Biochemist: The target is a peptidoglycan-binding protein from an unclassified Streptomyces, possibly a single domain, and the binder is an antibody Fv.

Target: MLRQGDSGPAVVELQQRLAQLSLYRGRADGRYDGDVADAVRTFQSWTGVDSDPPGVYGAPTRRALESMTRQP

Starting design: VH: EVQLQQSGAELARPGASVKLSCKASGYTFTNSYMQWVKQRPGQGLEWIGAIYPLTGTARYIQNFKGKATLTADKSSSTAYMQLSSLASEDSAVYYCARDAPLNLASGLDYWGQGTSVTVSS VL: DIVMTQSPASLSMAIGEKVTIRCITSTDVRFILNWYQQKPGEPPKLLISEAYKLQPGVPSRFSSSGYGTDFVFTIENMLSEDVADYYCLQMFDLPMTFGGGTKLEIK

Predicted complex (target, then binder):
Amino acid sequence: MLRQGDSGPAVVELQQRLAQLSLYRGRADGRYDGDVADAVRTFQSWTGVDSDPPGVYGAPTRRALESMTRQP
Amino acid sequence: EVQLQQSGAELARPGASVKLSCKASGYTFTNSYMQWVKQRPGQGLEWIGAIYPLTGTARYIQNFKGKATLTADKSSSTAYMQLSSLASEDSAVYYCARDAPLNLASGLDYWGQGTSVTVSS
Amino acid sequence: DIVMTQSPASLSMAIGEKVTIRCITSTDVRFILNWYQQKPGEPPKLLISEAYKLQPGVPSRFSSSGYGTDFVFTIENMLSEDVADYYCLQMFDLPMTFGGGTKLEIK
Repeated sequence: MLRQGDSGPAVVELQQRLAQLSLYRGRADGRYDGDVADAVRTFQSWTGVDSDPPGVYGAPTRRALESMTRQP
Repeated sequence: EVQLQQSGAELARPGASVKLSCKASGYTFTNSYMQWVKQRPGQGLEWIGAIYPLTGTARYIQNFKGKATLTADKSSSTAYMQLSSLASEDSAVYYCARDAPLNLASGLDYWGQGTSVTVSS
Repeated sequence: DIVMTQSPASLSMAIGEKVTIRCITSTDVRFILNWYQQKPGEPPKLLISEAYKLQPGVPSRFSSSGYGTDFVFTIENMLSEDVADYYCLQMFDLPMTFGGGTKLEIK
């Protein structure tokens, strides 16, 4: 589970996957900032994922995102 | 070339149902949401809902829950919208439109030509 | 629902003049705002995506700027072919919502 304030390689992968969908335009710098959280929220809204908190990247959101993107 | 070919005009009586079609070609149908938009004569644009053809998952604006039903046939690359319990306010042109391929929420880059639905007593 | 306040509702401009249309959103939509042109009897046409990205084949006299809640669409050097209705659209959150439109005419 990743959320605003987190950092590391898992956040880099998240940023790269969100960029594939044109939801994230920043650098894949491994920092889960407000732009990453907003992009995750938009993704959840469109895909109907409601079992994670808005803007929080848990397992349900990750499963949906990975099904729609390619491993970077 | 991307094309969205919509079915022909519909004339219906109040209380009836119609099923509109939108046949996609020139791209991978399952990679993009298909959107449906209503435009009453002389009026602006109103989003109805969207369907993700790969999964069949549909989302609707509240006003169209129970009014519109979105489906997709992957084998024919065709999206459908059924409108039920037709009333005069349902008289409009209905458009299908897609998201850009391999994108989400980045714009409706291709639109069908529209299907006119007229509900008359 | 995100409310889109588009202004003006109608606008008459002479050939060669600059057209300015504004779109104000009730909440932050980041860069996820689009601009469409619709001519009579035709479907809407996407001109600008993601607040500033000009679509292929769209003349450079069209542009847009903004982020968050305040967006501006501009046509430099109005031409007769620019007579149309114009709409902004946010796709940041569902339901996606359109602005009320701007009818652009020649003076």

How does it sit?

Structural biologist: All structures and outcomes here are computed predictions, with nothing measured in a lab. H: and L: mark the antibody's heavy and light chains, each numbered sequentially; unprefixed residues are the target's.

H:Gln35, H:Leu104, L:Met91, L:Leu94 and L:Met96 gather around Trp46, on a target helix. H:Leu104 also touches Leu21, Leu23 and Phe43, while the light chain meets the charged Arg25, Asp38 and Arg41. This is our first baseline, the best design so far, on which each step builds.

Biochemist: What comes of H:Tyr52 to Val, H:Leu102 to Tyr, L:Met91 to Tyr and L:Met96 to Ile?

Structural biologist: A large predicted loss. In the baseline, both methionines lie against Trp46, H:Tyr52 meets Met68, and H:Leu102 grazes Gln20 and Leu21. The variant cannot be placed reliably, so the cause stays open.

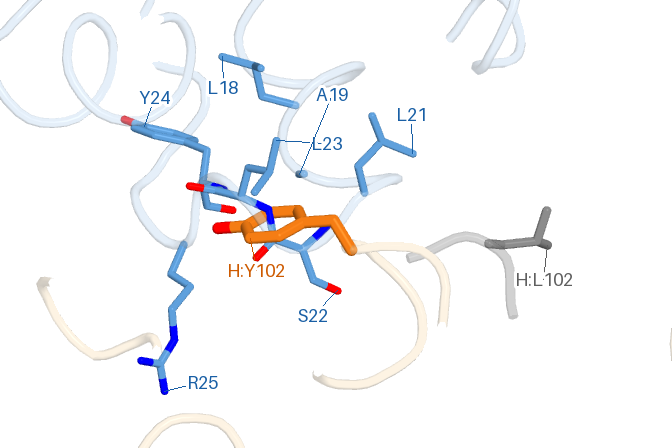
H:Leu102 to Tyr, overlaid on the baseline pose near Leu21 and Ser22, with the old side chain gray, the new orange and target residues blue. Each close-up shows one of several predicted models, with close polar atoms joined by dashes; a bond that most other predictions lack is treated as absent in the text.

Biochemist: And H:Tyr33 to Trp, in CDR-H1?

Structural biologist: It ranks worse. A hydrogen bond to Trp46's backbone gives way to packing against Trp46 and Thr47. Polar contacts form elsewhere, but H:Leu104 and L:Arg30 lose their hold on Leu23, suggesting the larger ring shifts the fit.

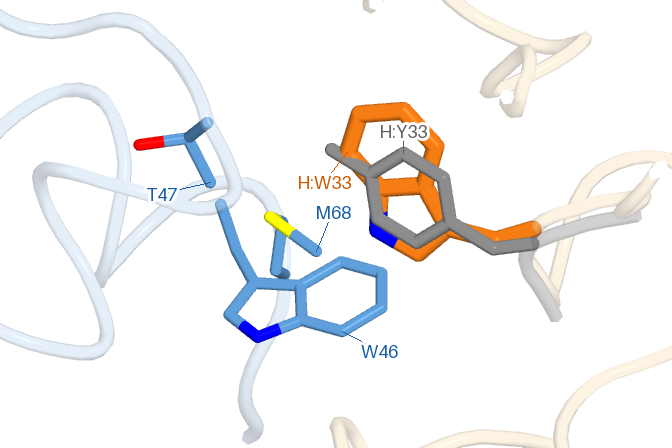
H:Tyr33 to Trp, with Trp46, Thr47 and Met68.

Biochemist: H:Arg59 to Leu, L:Arg30 to Lys and L:Phe31 to Tyr?

Structural biologist: They are predicted to weaken binding. The original arginines hydrogen-bond to the backbones of Ser45 and Leu23, respectively, and L:Phe31 rests on Leu23 and Arg25. Leucine's side chain cannot hydrogen-bond, but the new arrangement is too uncertain to blame it.

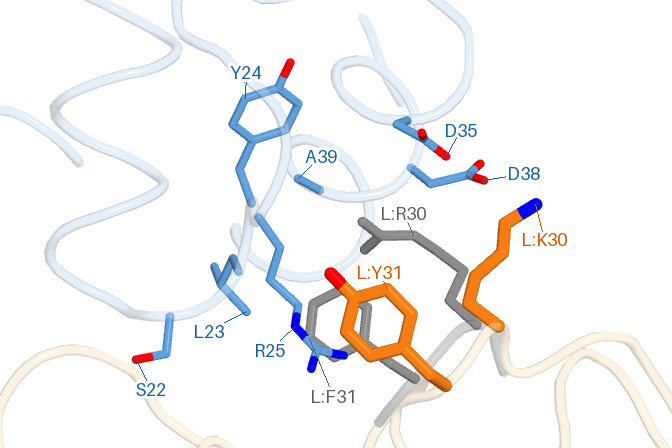
L:Phe31 to Tyr and L:Arg30 to Lys, overlaid on the baseline pose near Leu23, Arg25 and Asp38.

Biochemist: What about H:Tyr52 to Phe, in CDR-H2?

Structural biologist: It ranks far worse. Only a hydroxyl is removed, yet no dependable pose emerges. Tyrosine's contact with Met68 doesn't explain that.

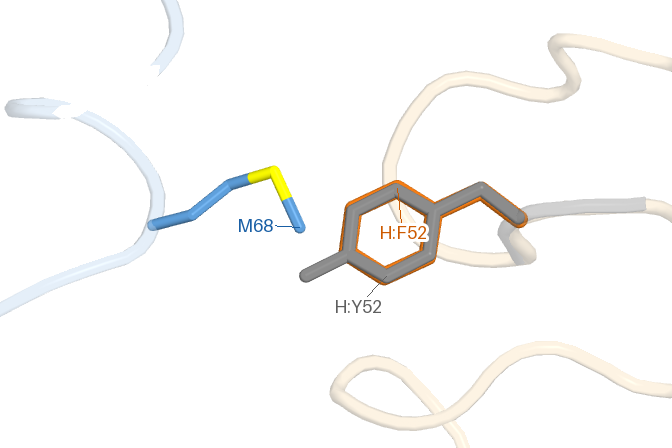
H:Tyr52 to Phe, overlaid on the baseline pose beside Met68.

Biochemist: H:Tyr33 to Val, H:Tyr52 to Phe, H:Leu104 to Asn and L:Phe92 to Gln?

Structural biologist: A large predicted loss. H:Tyr33 originally bonds to Trp46, and L:Phe92 leans on Asp38. Polar asparagine probably suits H:Leu104's greasy surroundings poorly, but the new contacts are unknown, and H:Phe52 is already costly alone.

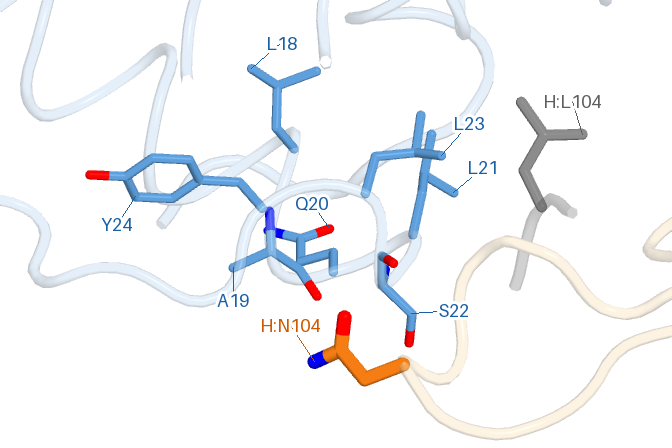
H:Leu104 to Asn, overlaid on the baseline pose near Leu21 and Leu23.

Biochemist: L:Arg30 to Val, L:Phe31 to Ala and L:Phe92 to Thr?

Structural biologist: This step ranks far worse. Smaller side chains may fail to cover Leu23, Arg25 and Asp38 as the originals do, though there is no trustworthy structure to check.

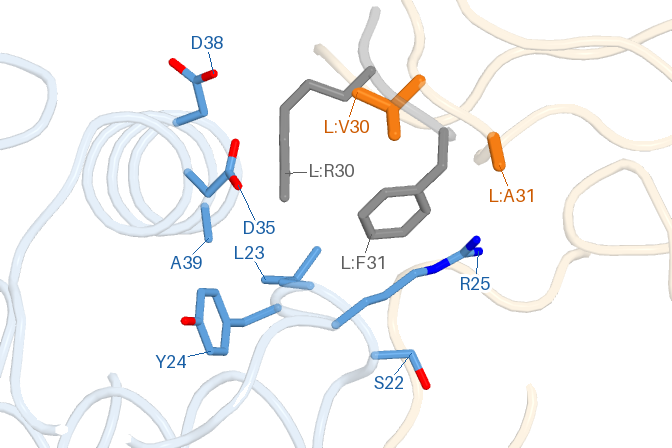
L:Phe31 to Ala and L:Arg30 to Val, with Leu23, Arg25 and Asp38.

Biochemist: And L:Asp93 to Leu, in CDR-L3?

Structural biologist: It is predicted to strengthen binding greatly, and becomes the baseline. Aspartate forms a salt bridge with Arg41 and a hydrogen bond with Ser45; leucine simply lies against Arg41. Arginine's hydrocarbon stem offers a nonpolar surface, and leucine may use it without the cost of stripping water from a carboxylate.

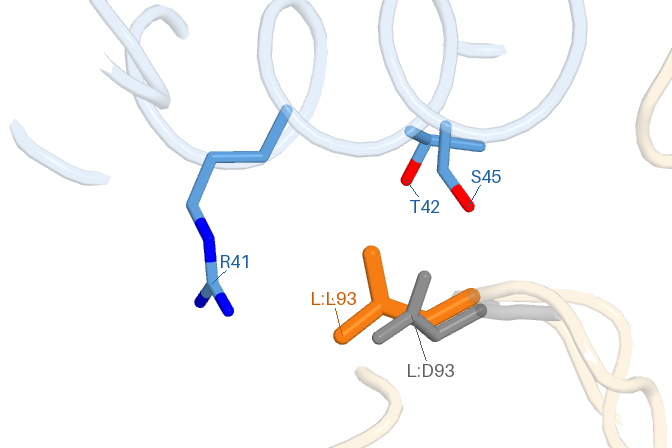
L:Asp93 to Leu, with Arg41, Thr42 and Ser45.

Biochemist: How does H:Tyr33 to Trp fare on this baseline?

Structural biologist: It ranks worse again. Packing against Trp46 persists, but this position's hydrogen bond goes, as does L:Arg30's to Leu23. A new bond from H:Arg59 to Trp46's backbone apparently doesn't compensate.

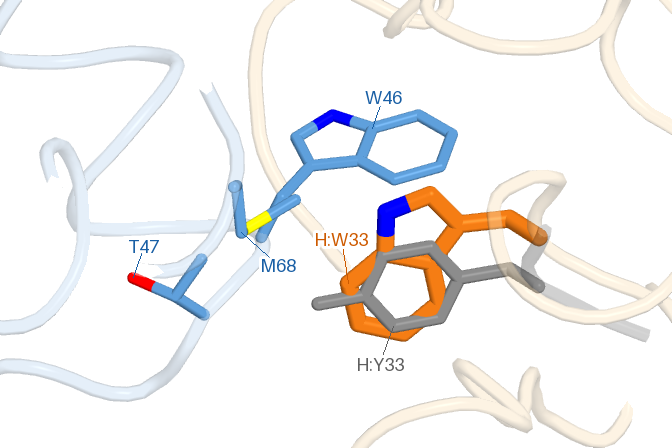
H:Tyr33 to Trp, beside Trp46, Thr47 and Met68.

Biochemist: H:Ala105 to Ile, L:Phe31 to Trp and L:Met96 to Phe?

Structural biologist: A large predicted loss. Both light-chain positions keep their partners, and H:Ile105 presses on Ser22, which alanine only brushes. However, H:Gln35 leaves Trp46 and H:Leu104 leaves Leu23, possibly through crowding.

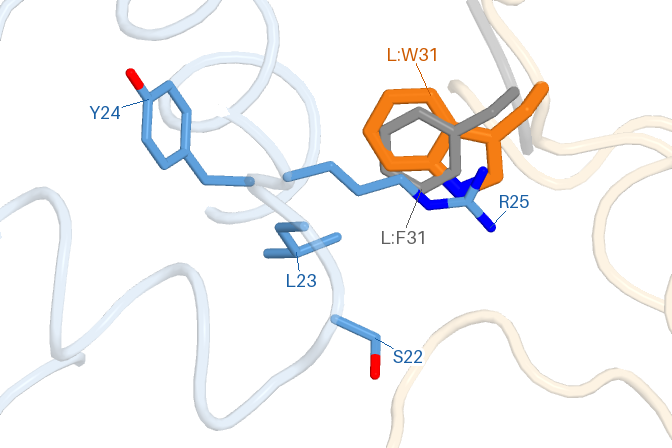
L:Phe31 to Trp, with Leu23 and Arg25.

Biochemist: L:Phe92 to Leu, L:Leu93 to Met and L:Leu94 to Ala?

Structural biologist: They are predicted to weaken binding sharply. L:Leu92 gives up the Asp38 packing and Thr42 backbone bond, L:Met93 meets Thr42 and Ser45 instead of Arg41, and L:Ala94 keeps its bond to Ser45 but stops packing there. H:Tyr33 and L:Met91 also lose packing against Trp46, suggesting a looser grip along the helix.

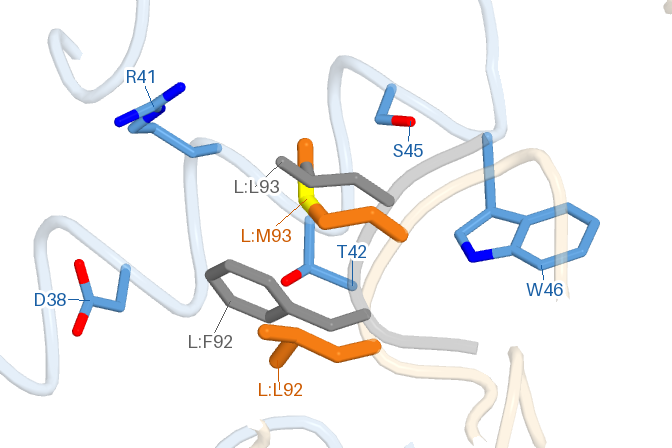
L:Leu93 to Met and L:Phe92 to Leu, with Asp38, Arg41, Thr42 and Ser45.

Biochemist: H:Leu104 to Phe, H:Ala105 to Trp and L:Leu94 to Tyr?

Structural biologist: The combination ranks far worse. H:Trp105 reaches Leu23, Ala39 and Thr42, but H:Phe104 loses the backbone bond with Leu21, and L:Tyr94 loses Trp46. L:Arg30 and L:Lys53 approach Arg41 and Arg25, respectively, so the added bulk may force positive charges together.

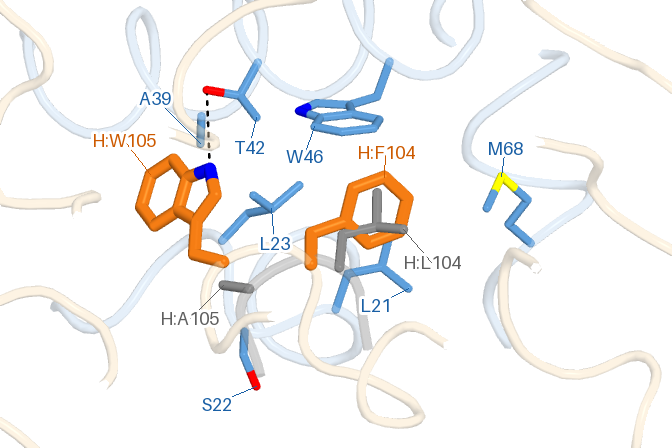
H:Leu104 to Phe and H:Ala105 to Trp, with Leu21, Leu23, Thr42 and Trp46.

Biochemist: H:Ala105 to Ile, L:Leu93 to Tyr and L:Leu94 to Val?

Structural biologist: A large predicted loss. The two leucines cover Arg41, Ser45 and Trp46, and the alanine skims Leu21 through Leu23. Where their replacements sit is unresolved, so contacts offer no explanation.

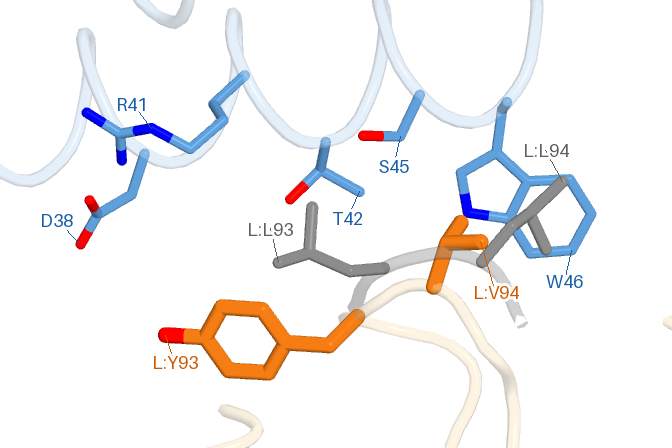
L:Leu94 to Val and L:Leu93 to Tyr, with Arg41, Ser45 and Trp46.

Biochemist: H:Tyr52 to Val, L:Glu50 to Gly, L:Tyr52 to Ser and L:Leu94 to Ala?

Structural biologist: They rank far worse. H:Val52 loses Met68, and L:Ser52 a faint contact with Arg25, though L:Gly50 gains a backbone bond there. Trp46 keeps L:Ala94 and gains H:Trp47, but loses H:Tyr33's bond and packing from H:Gln35 and L:Met91. The smaller residues probably leave the interface underfilled.

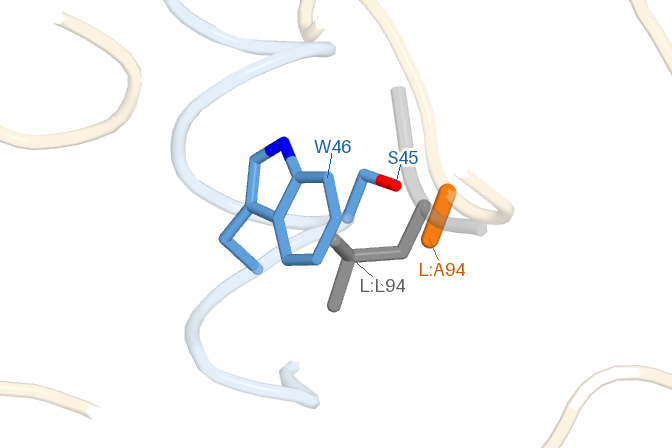
L:Leu94 to Ala, with Ser45 and Trp46.

Biochemist: What about L:Leu93 to Glu?

Structural biologist: A large predicted loss. A salt bridge with Arg41 replaces leucine's packing. Both acids make that bridge and both rank far below leucine, suggesting that nonpolar contact is worth more here than charge pairing.

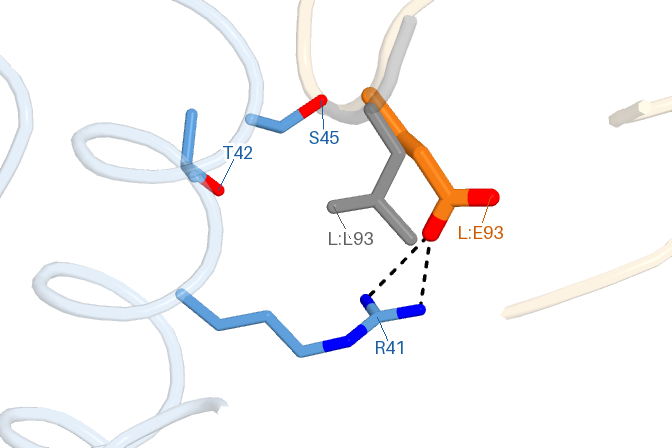
L:Leu93 to Glu, with Arg41, Thr42 and Ser45.

Biochemist: H:Asp99 to Thr, H:Pro101 to Ile, H:Leu102 to Glu and L:Arg30 to Lys?

Structural biologist: A predicted gain, and all four join the baseline. In CDR-H3, H:Ile101 reaches Met68 where proline has no stable contact, H:Glu102 replaces glancing contacts with a backbone bond to Ser22, and H:Thr99 only grazes Trp46, as aspartate does. L:Lys30 trades the Leu23 bond and an Asp35 salt bridge for a bridge with Asp38. H:Tyr33 loses its hydrogen bond. The added packing may help, but no substitution is isolated.

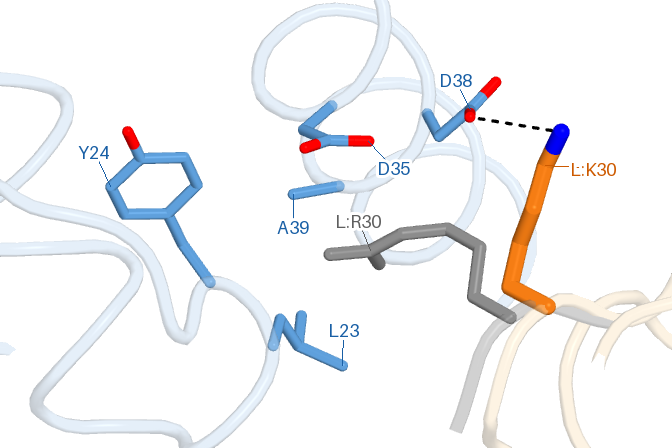
L:Arg30 to Lys, with Leu23, Asp35 and Asp38.

Biochemist: H:Tyr33 to Phe, H:Ile101 to Leu, H:Glu102 to Leu and L:Leu93 to Glu?

Structural biologist: This ranks far worse. H:Phe33 and H:Leu101 retain Trp46 and Met68, respectively, and some contacts form elsewhere, but H:Leu102 loses the Ser22 bond and L:Glu93 leaves Arg41. That glutamate is a plausible culprit, given its effect alone.

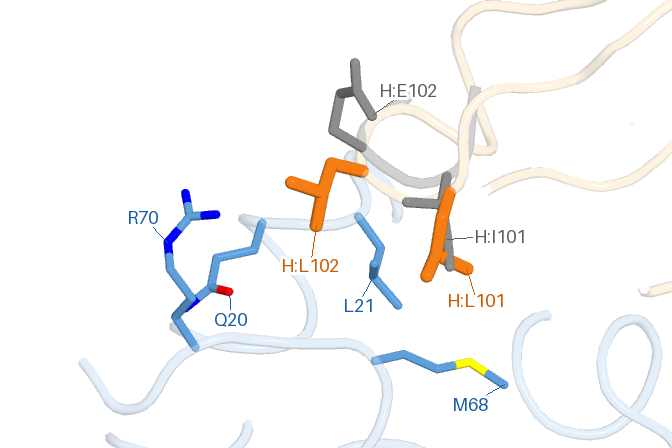
H:Glu102 to Leu and H:Ile101 to Leu, with Gln20, Leu21 and Met68.

Biochemist: L:Phe31 to Trp, L:Leu94 to Val and L:Met96 to Phe?

Structural biologist: They are predicted to strengthen binding, and all are kept. L:Trp31 still covers Leu23 and Arg25, and L:Phe96 still meets Trp46, while L:Val94 holds Ser45 but releases Trp46. Elsewhere, Trp46 swaps H:Gln35 for H:Thr99, H:Asn103 packs against Ser22 instead of hydrogen-bonding, and L:Lys30 adds a bridge to Asp35. The same two aromatics rank far worse alongside H:Ile105, so their value seems to depend on their neighbours.

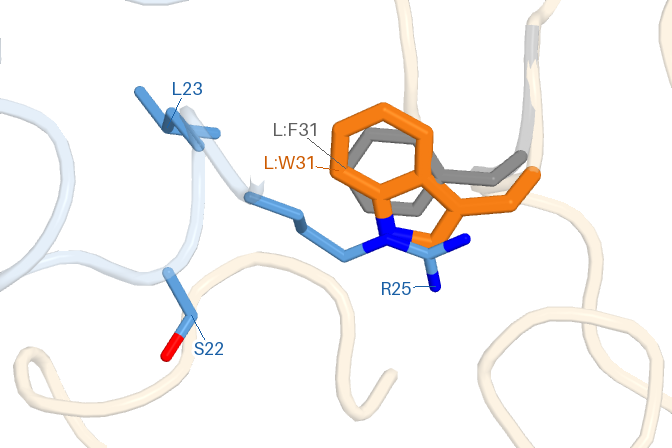
L:Phe31 to Trp, with Ser22, Leu23 and Arg25.

Biochemist: Which design is best overall?

Structural biologist: This one, which ranks far better than the start and has a confidently predicted interface. It carries H:Thr99, H:Ile101, H:Glu102, L:Lys30, L:Trp31, L:Leu93, L:Val94 and L:Phe96.

Final design: VH: EVQLQQSGAELARPGASVKLSCKASGYTFTNSYMQWVKQRPGQGLEWIGAIYPLTGTARYIQNFKGKATLTADKSSSTAYMQLSSLASEDSAVYYCARTAIENLASGLDYWGQGTSVTVSS VL: DIVMTQSPASLSMAIGEKVTIRCITSTDVKWILNWYQQKPGEPPKLLISEAYKLQPGVPSRFSSSGYGTDFVFTIENMLSEDVADYYCLQMFLVPFTFGGGTKLEIK

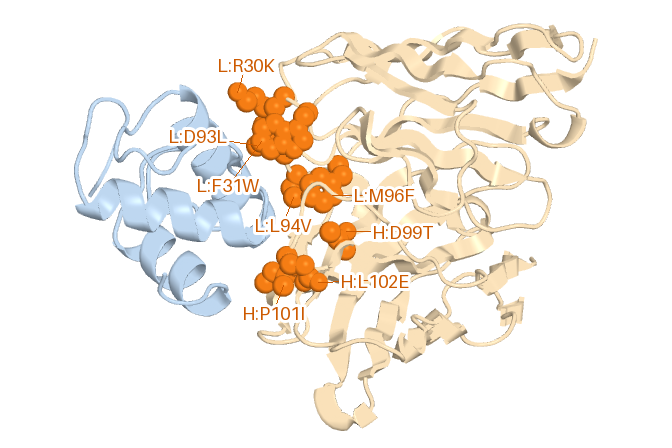
The whole final complex, with the target pale blue, the binder pale orange and side chains that differ from the start as orange spheres.

Biochemist: So what does this target want?

Structural biologist: The predictions favor aromatic and nonpolar side chains around Trp46, from H:Tyr33, H:Leu104, L:Met91 and L:Phe96, with backbone hydrogen bonds from CDR-H3 to Leu21 and Ser22 and from CDR-L3 along the helix. Single substitutions support leucine at L:93 against Arg41, and tyrosine at H:52 and H:33. Grouped substitutions, less decisively, support an aliphatic H:101 on Met68, a positive L:30 near Asp35 and Asp38, and an aromatic L:31 over Leu23 and Arg25.

They disfavor an acid at L:93 despite the salt bridge, tryptophan at H:33 and phenylalanine at H:52. On grouped evidence alone, they also argue against enlarging H:Ala105 or replacing H:Leu104 or L:Phe92.